Target, a histidine kinase (possibly a single domain) from unclassified Hyphomicrobiales: MMKRSLLAVAFAVALTMPALARDFSVPKKDPAIAISIPDNWKIRDIDYGFSAASPGDDVYFYVESTQAKSVDKMMALNDAWMKDQKITPEGEAKITSVDQGPVKATIYNYKAKDENGPTNVSFTLIPAGDRLIMLTLWGSLDEQKKHDAEIDSILGSIRPAK

Starting minibinder, 77 residues: MEDSYYDEEELKKKFEYYKKEFPKAYEKAEKEVEKLGGLTPEEKVKLAVDLFEIQVMLFMRKYGGSIESYEDYLKKQ

The target site has a helical face carrying Lys73, Leu77, Ala80 and Trp81, strand residues including Tyr62 and Glu64, and an edge running from Arg44 to Tyr48. The binder lays its third helix across this surface, and the loop after it pairs with the backbone of that edge.

All structures and binding effects here are computed, and only experiments could confirm them. Mutations are always in the binder, and each mutant is compared with the template, the best design up to that point.

## S4L + Y5L + A48L

Ser4 and Tyr5 in the N-terminal loop and Ala48 in helix 3 have no lasting contact with the target. Predicted affinity rises, and this mutant becomes the template. The three leucines make no lasting contact either, so the interface does not explain the gain.

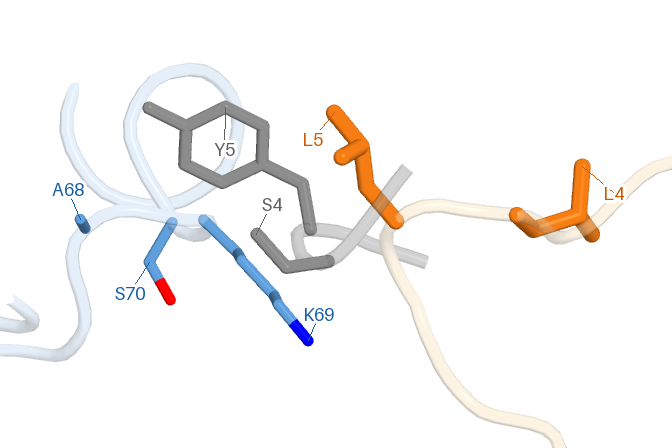
Y5L and S4L near target Ala68, Lys69 and Ser70, with old side chains gray, new ones orange and target residues blue. Each close-up shows one of several predicted models, with close polar atoms joined by dashes; the text follows the consensus of the predictions, so the two can differ.

## L58I + K62Q + S66G

In helix 3, Leu58 rests on target Leu77, Ala80 and Trp81, and the Lys62 backbone hydrogen-bonds to target Arg44. Loop residue Ser66 grazes target Asp47. Predicted binding is sharply reduced, with no reliable pose. Altered packing or a floppier loop could be responsible.

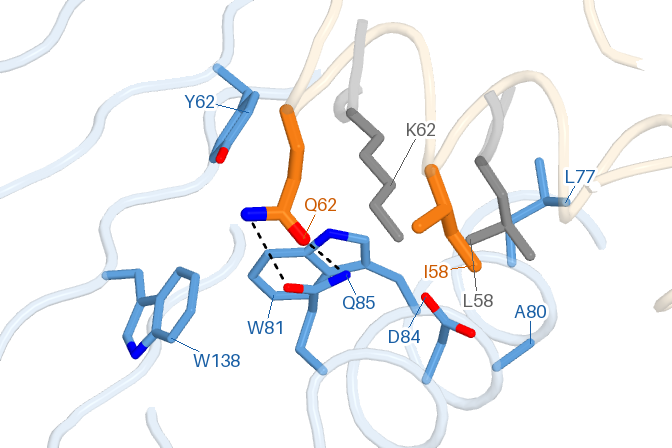
L58I and K62Q with target Leu77, Ala80, Trp81 and Asp84.

## L5H + G65A + I67V

Leu5 is off the interface. Gly65 pairs with the backbone of target Asp45 and Asp47, and the Ile67 backbone also bonds to that aspartate. The mutant is a far poorer predicted binder and cannot be placed confidently. The pairing may need a conformation that only glycine adopts easily.

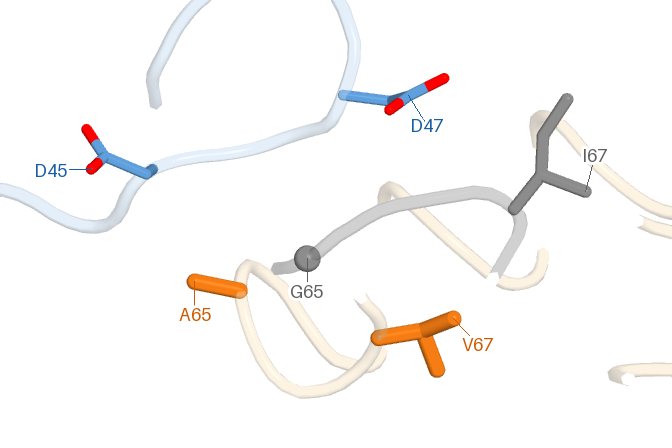
G65A and I67V beside target Asp45 and Asp47.

## L5F + Q55E + M60F

Of these three, only Met60 in helix 3 holds a contact, against target Ile46 and Asp47. Predicted affinity falls steeply and the pose becomes uncertain. A rigid ring may fit poorly where methionine can bend, though the other mutations could contribute.

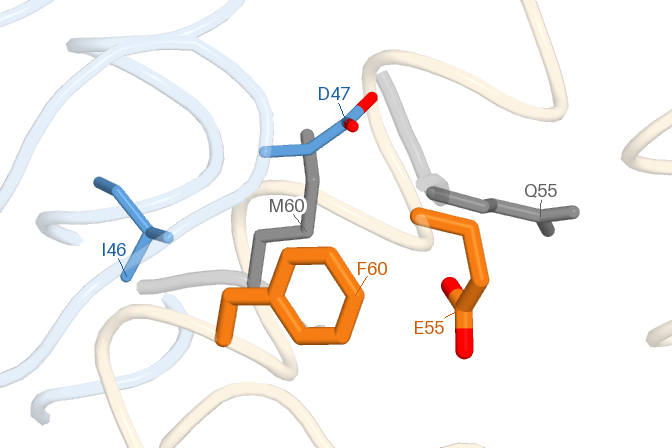
M60F and Q55E with target Ile46 and Asp47.

## K28Q + Y63I + S66D

Lys28 in helix 2 makes no contact, while Tyr63 and Ser66 brush target Arg44 and Asp47, respectively. Predicted binding is greatly reduced, and no clear pose emerges. One possible cause is repulsion between the new Asp66 and target Asp47.

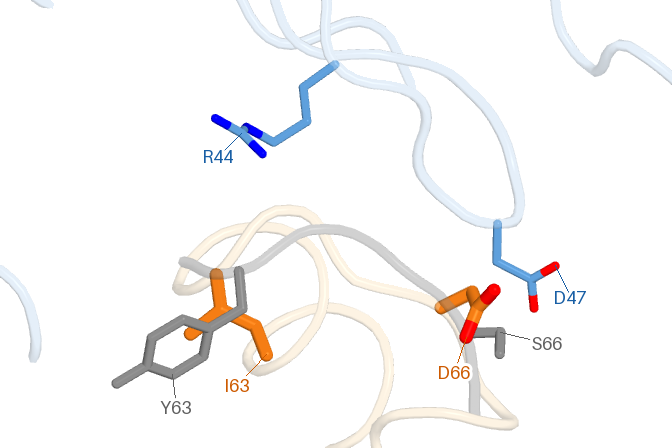
S66D and Y63I near target Arg44 and Asp47.

## E53Y + L58G + Y63F + G64S

Glu53 forms a salt bridge with target Lys73, Leu58 covers the helical face, and Tyr63 and Gly64 lightly touch the target's edge around Arg44. This is a much poorer predicted binder, without a dependable pose. It gives up both a charge pair and a hydrophobic side chain, and glycine may also weaken helix 3.

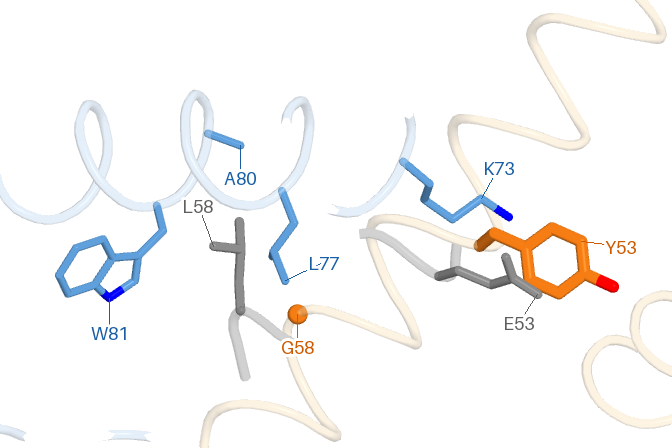
L58G and E53Y laid onto the template's pose, with target Lys73, Leu77, Ala80 and Trp81.

## L5F + D50E + L58F

Leu5 has no regular partner, Asp50 in helix 3 forms a salt bridge with target Lys73, and Leu58 lies against target Leu77, Ala80 and Trp81. Predicted affinity falls a long way, leaving the pose unresolved. Since D50E keeps its charge, added length or bulk is the likelier problem.

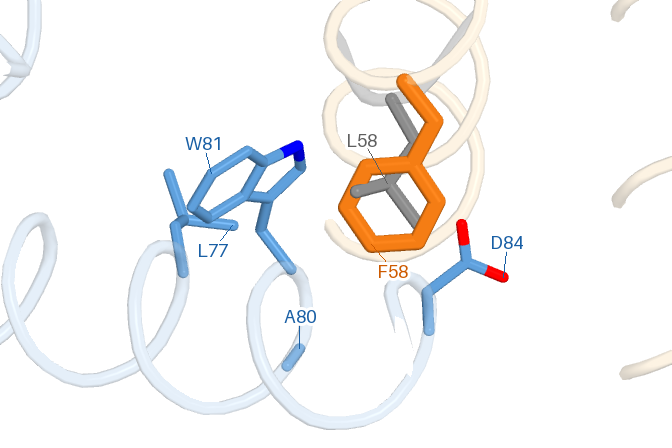
L58F facing target Leu77, Ala80, Trp81 and Asp84.

## M60Y

Met60 sits against target Ile46 and Asp47. With this mutation alone, predicted binding is severely reduced and the model finds no convincing pose. Tyrosine probably crowds the edge with which the binder's Gly65 pairs.

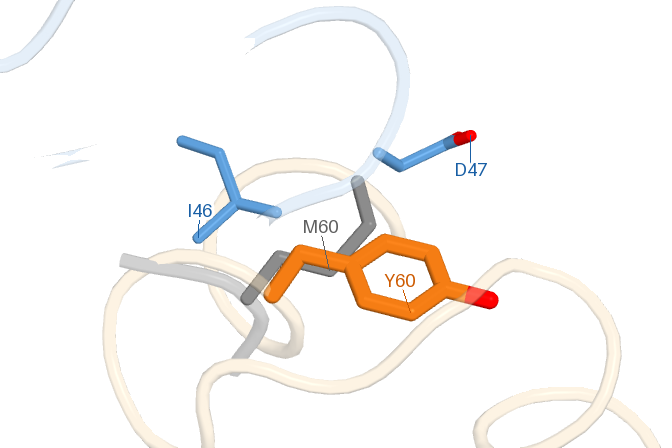
M60Y beside target Ile46 and Asp47.

## E71F

Glu71 in helix 4 makes no steady contact with the target. The mutant is a better predicted binder and takes over as the template. Phe71 makes none either, but the pose shifts: binder Tyr6 now hydrogen-bonds to target Asp47 and packs against Tyr48, while Leu58 leaves target Leu77. The effect seems indirect, perhaps through the binder's own packing or its reduced negative charge.

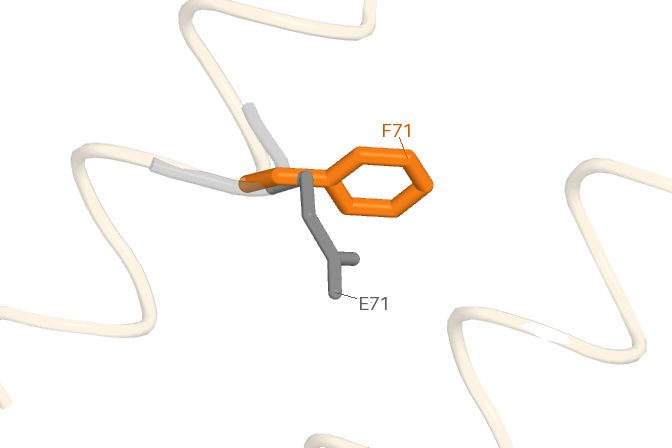
E71F, with no target residue close enough to draw.

## M1N + Y6L + S66N

Met1 is free, Tyr6 engages target Asp47 and Tyr48, and Ser66 only skims target Asp47. Predicted binding is improved, and all three mutations are kept.

Leu6 retains the packing on target Tyr48 without the hydrogen bond, Asn66 settles against target Asp47, and Asn1 stays free. Binder Asp3 gains hydrogen bonds to target Lys69, Ser70 and Lys73. Binder Arg61 loses its bond to target Thr136, and binder Glu68 no longer lies near the like charge of Asp47. A better anchored N-terminus and less repulsion may explain the gain.

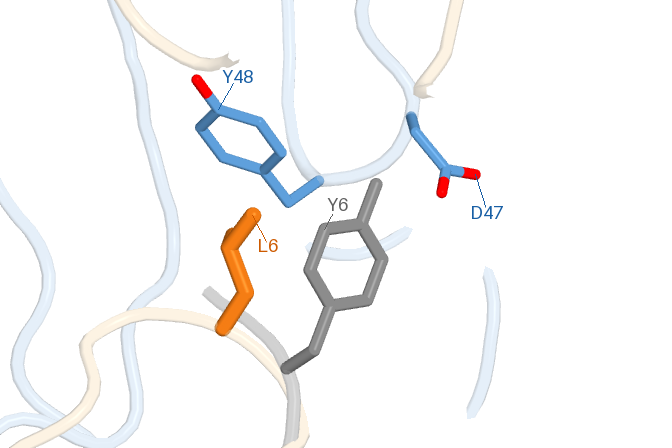
Y6L with target Asp47 and Tyr48.

## L4F + L5V + E53D + K62F

Leu4 is peripheral, but Leu5 by now nestles among target Thr66, Ala68, Lys73, Met74 and Leu77 and pairs with the backbone of Gln67. Glu53 and Lys62 bond to target Lys73 and Arg44, respectively. Predicted affinity falls heavily, with no trustworthy pose. The shorter Val5 and Asp53 may not reach their partners.

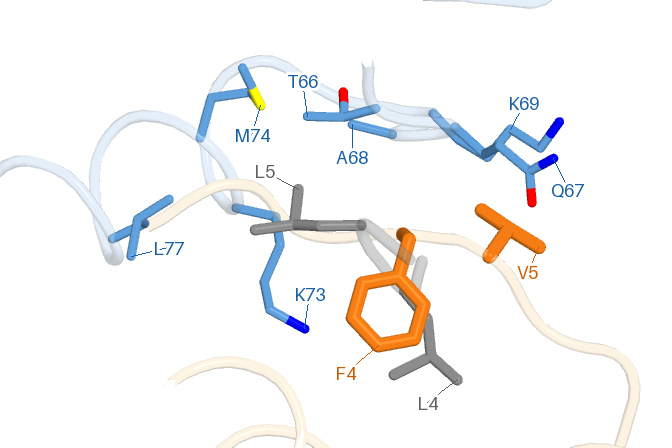
L5V and L4F laid onto the template's pose, near target Thr66, Ala68, Lys73 and Leu77.

## E2W + L58F + M60W

Glu2 has no partner, Leu58 contacts target Ala80 and Trp81, and Met60 contacts target Ile46 and Tyr48. The result is a far poorer predicted binder whose position is unclear. Two large rings on the binding face of helix 3 plausibly keep it from seating.

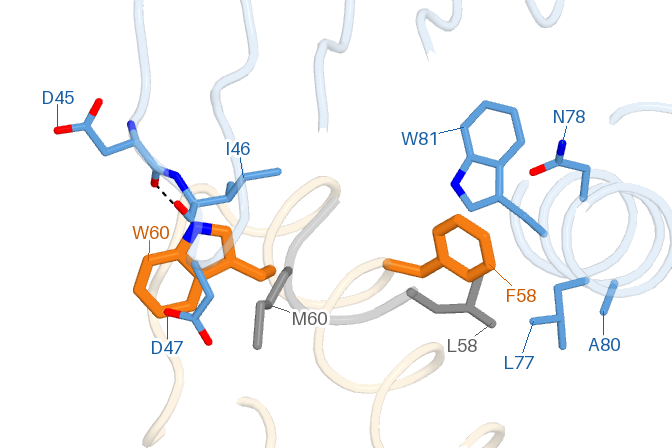
L58F and M60W with target Ile46, Asp47, Ala80 and Trp81.

## A29F

Ala29 lies in helix 2, away from the target. Predicted binding is strongly reduced, and the complex is no longer modelled with confidence. No contact accounts for this, but phenylalanine may disrupt the binder's own fold.

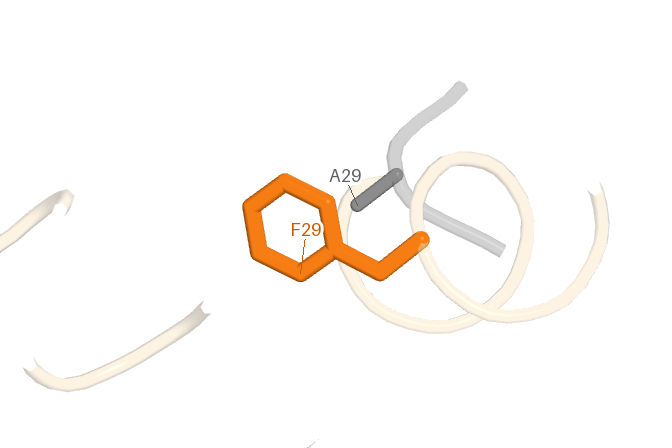
A29F, with no target residue near enough to show.

## E2R + L5P + R61L

Glu2 is free, and Leu5 both packs on the target and pairs with its Gln67. Arg61 in helix 3 lies on target Tyr62 and Trp81, forms a salt bridge with Glu64 and hydrogen-bonds to Asn78. Predicted affinity falls sharply, and no firm pose remains. Leucine cannot make arginine's polar bonds and proline has no backbone NH, so either loss could matter.

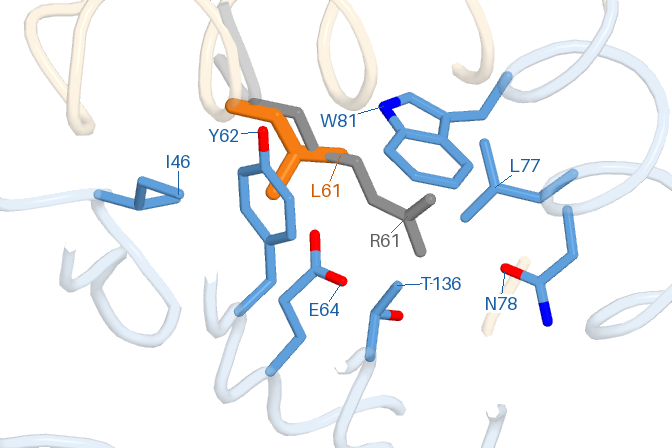
R61L laid onto the template's pose, among target Tyr62, Glu64, Asn78 and Trp81.

## L5Y + L6Y + L47K

Leu5 occupies the patch around target Met74, Leu6 touches target Tyr48, and Leu47 in helix 3 has no contact. This mutant is a poorer predicted binder, though it keeps a defined pose.

Tyr5 moves over to target Tyr48, Glu64 and Ser65, Tyr6 hydrogen-bonds to target Asp47, and Lys47 touches nothing. Binder Asp3 and Leu4 form new backbone pairs with target Ala68 and Gln67, but Asp3 loses its earlier bonds. The rearrangement apparently does not make up for leaving the hydrophobic patch.

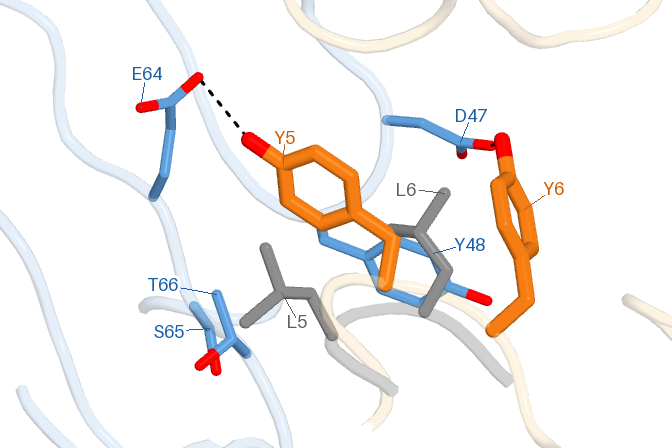
L5Y and L6Y with target Asp47, Tyr48, Glu64 and Ser65, the old binder laid onto the new pose.

## M60Y on the current template

Met60 now lies against target Ile46 and Tyr48. Predicted binding is again greatly reduced, with no credible pose. The same result on two templates suggests that this spot cannot accommodate tyrosine.

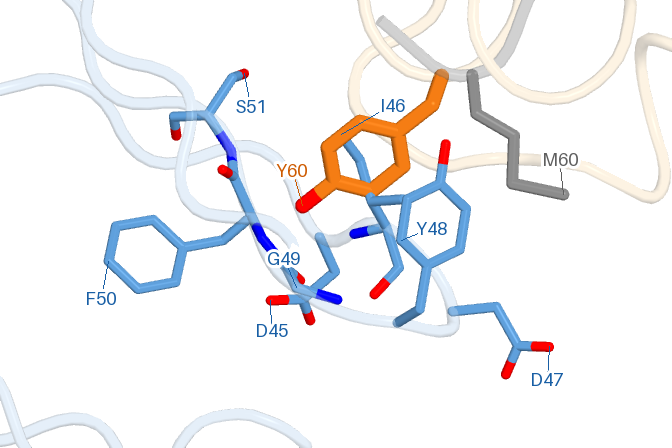
M60Y laid onto the template's pose, beside target Ile46, Asp47 and Tyr48.

## N1H + Y18L + L58V + Y63R

Asn1 and helix 1 residue Tyr18 make no contact, Leu58 leans on target Ala80 and Trp81, and Tyr63 grazes target Arg44. Predicted affinity rises, making this the new template.

Val58 keeps both contacts and adds target Asp84, and binder Ile54 gains packing on target Ala76 and Leu77. His1 and Leu18 stay off the interface, and Arg63 remains marginal. The smaller valine may let helix 3 sit closer, but its effect is not isolated.

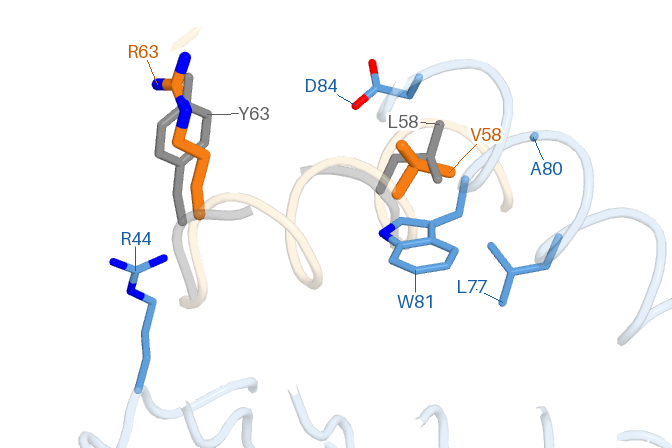
L58V and Y63R with target Arg44, Ala80, Trp81 and Asp84.

## L6I + D50H + M60A

Leu6 and Met60 both touch target Tyr48, Met60 also meets Ile46, and Asp50 pairs with target Lys73. Predicted affinity falls markedly and the binder has no settled position. Alanine probably leaves a gap, and histidine removes the salt bridge's negative charge.

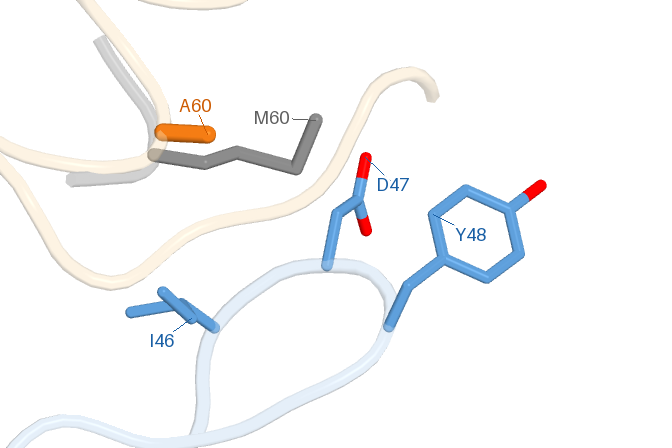
M60A with target Ile46, Asp47 and Tyr48.

## D7E + D50Y + I54M

Asp7 brushes target Gln67, Asp50 pairs with target Lys73, and Ile54 rests on target Ala76 and Leu77. The mutant is a much poorer predicted binder, lacking a reliable pose. Losing the charge pair while reshaping the adjacent packing is a plausible cause.

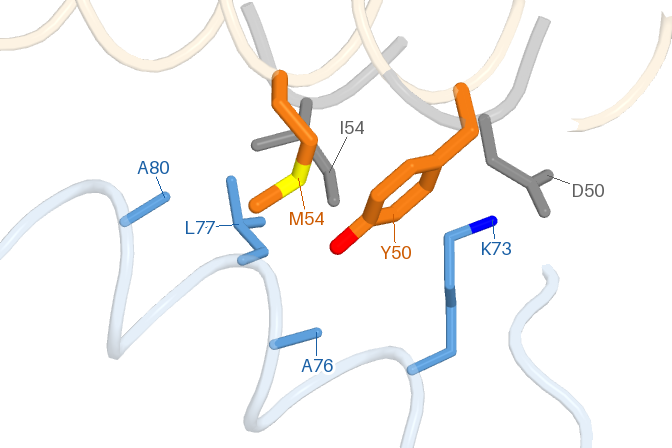
I54M and D50Y laid onto the template's pose, with target Lys73, Ala76, Leu77 and Ala80.

## Overall best design

The N1H + Y18L + L58V + Y63R mutant ranks highest: HEDLLLDEEELKKKFEYLKKEFPKAYEKAEKEVEKLGGLTPEEKVKLLVDLFEIQVMVFMRKRGGNIESYFDYLKKQ

Relative to the start it carries M1H + S4L + Y5L + Y6L + Y18L + A48L + L58V + Y63R + S66N + E71F. Its predicted binding is greatly improved, and its interface is modelled with confidence.

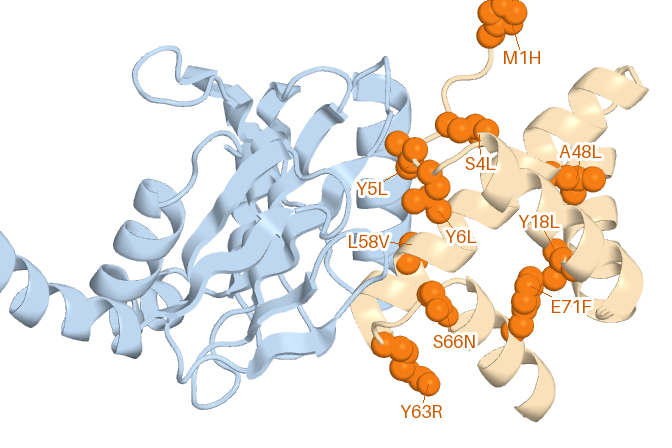
The final complex, with the target pale blue, the binder pale orange and side chains that differ from the start as orange spheres.

## What the target favors

The predictions favor aliphatic side chains on the binder's third helix: Ile54, Met57 and a compact Val58 over target Leu77, Ala80 and Trp81, and a flexible Met60 against target Ile46 and Tyr48. Complementary charges surround them. Binder Asp50 and Glu53 pair with target Lys73, Arg61 with target Glu64, and Lys62 with target Asp84.

In the binder's loops, the models favor Gly65 for backbone pairing and a neutral Asn66 beside target Asp47. At the N-terminus, Asp3 hydrogen-bonds to target Lys69 and Ser70, Leu5 fills the patch around target Met74, and Leu6 covers target Tyr48.

The clearest things to avoid are tyrosine at binder position 60 and phenylalanine at 29, each tested alone. Other rings at 58 or 60 and replacements of Asp50, Glu53, Arg61 or Gly65 also look unfavorable, though they appear only in combinations. Positions off the interface deserve attention too, since E71F alone improves predicted binding.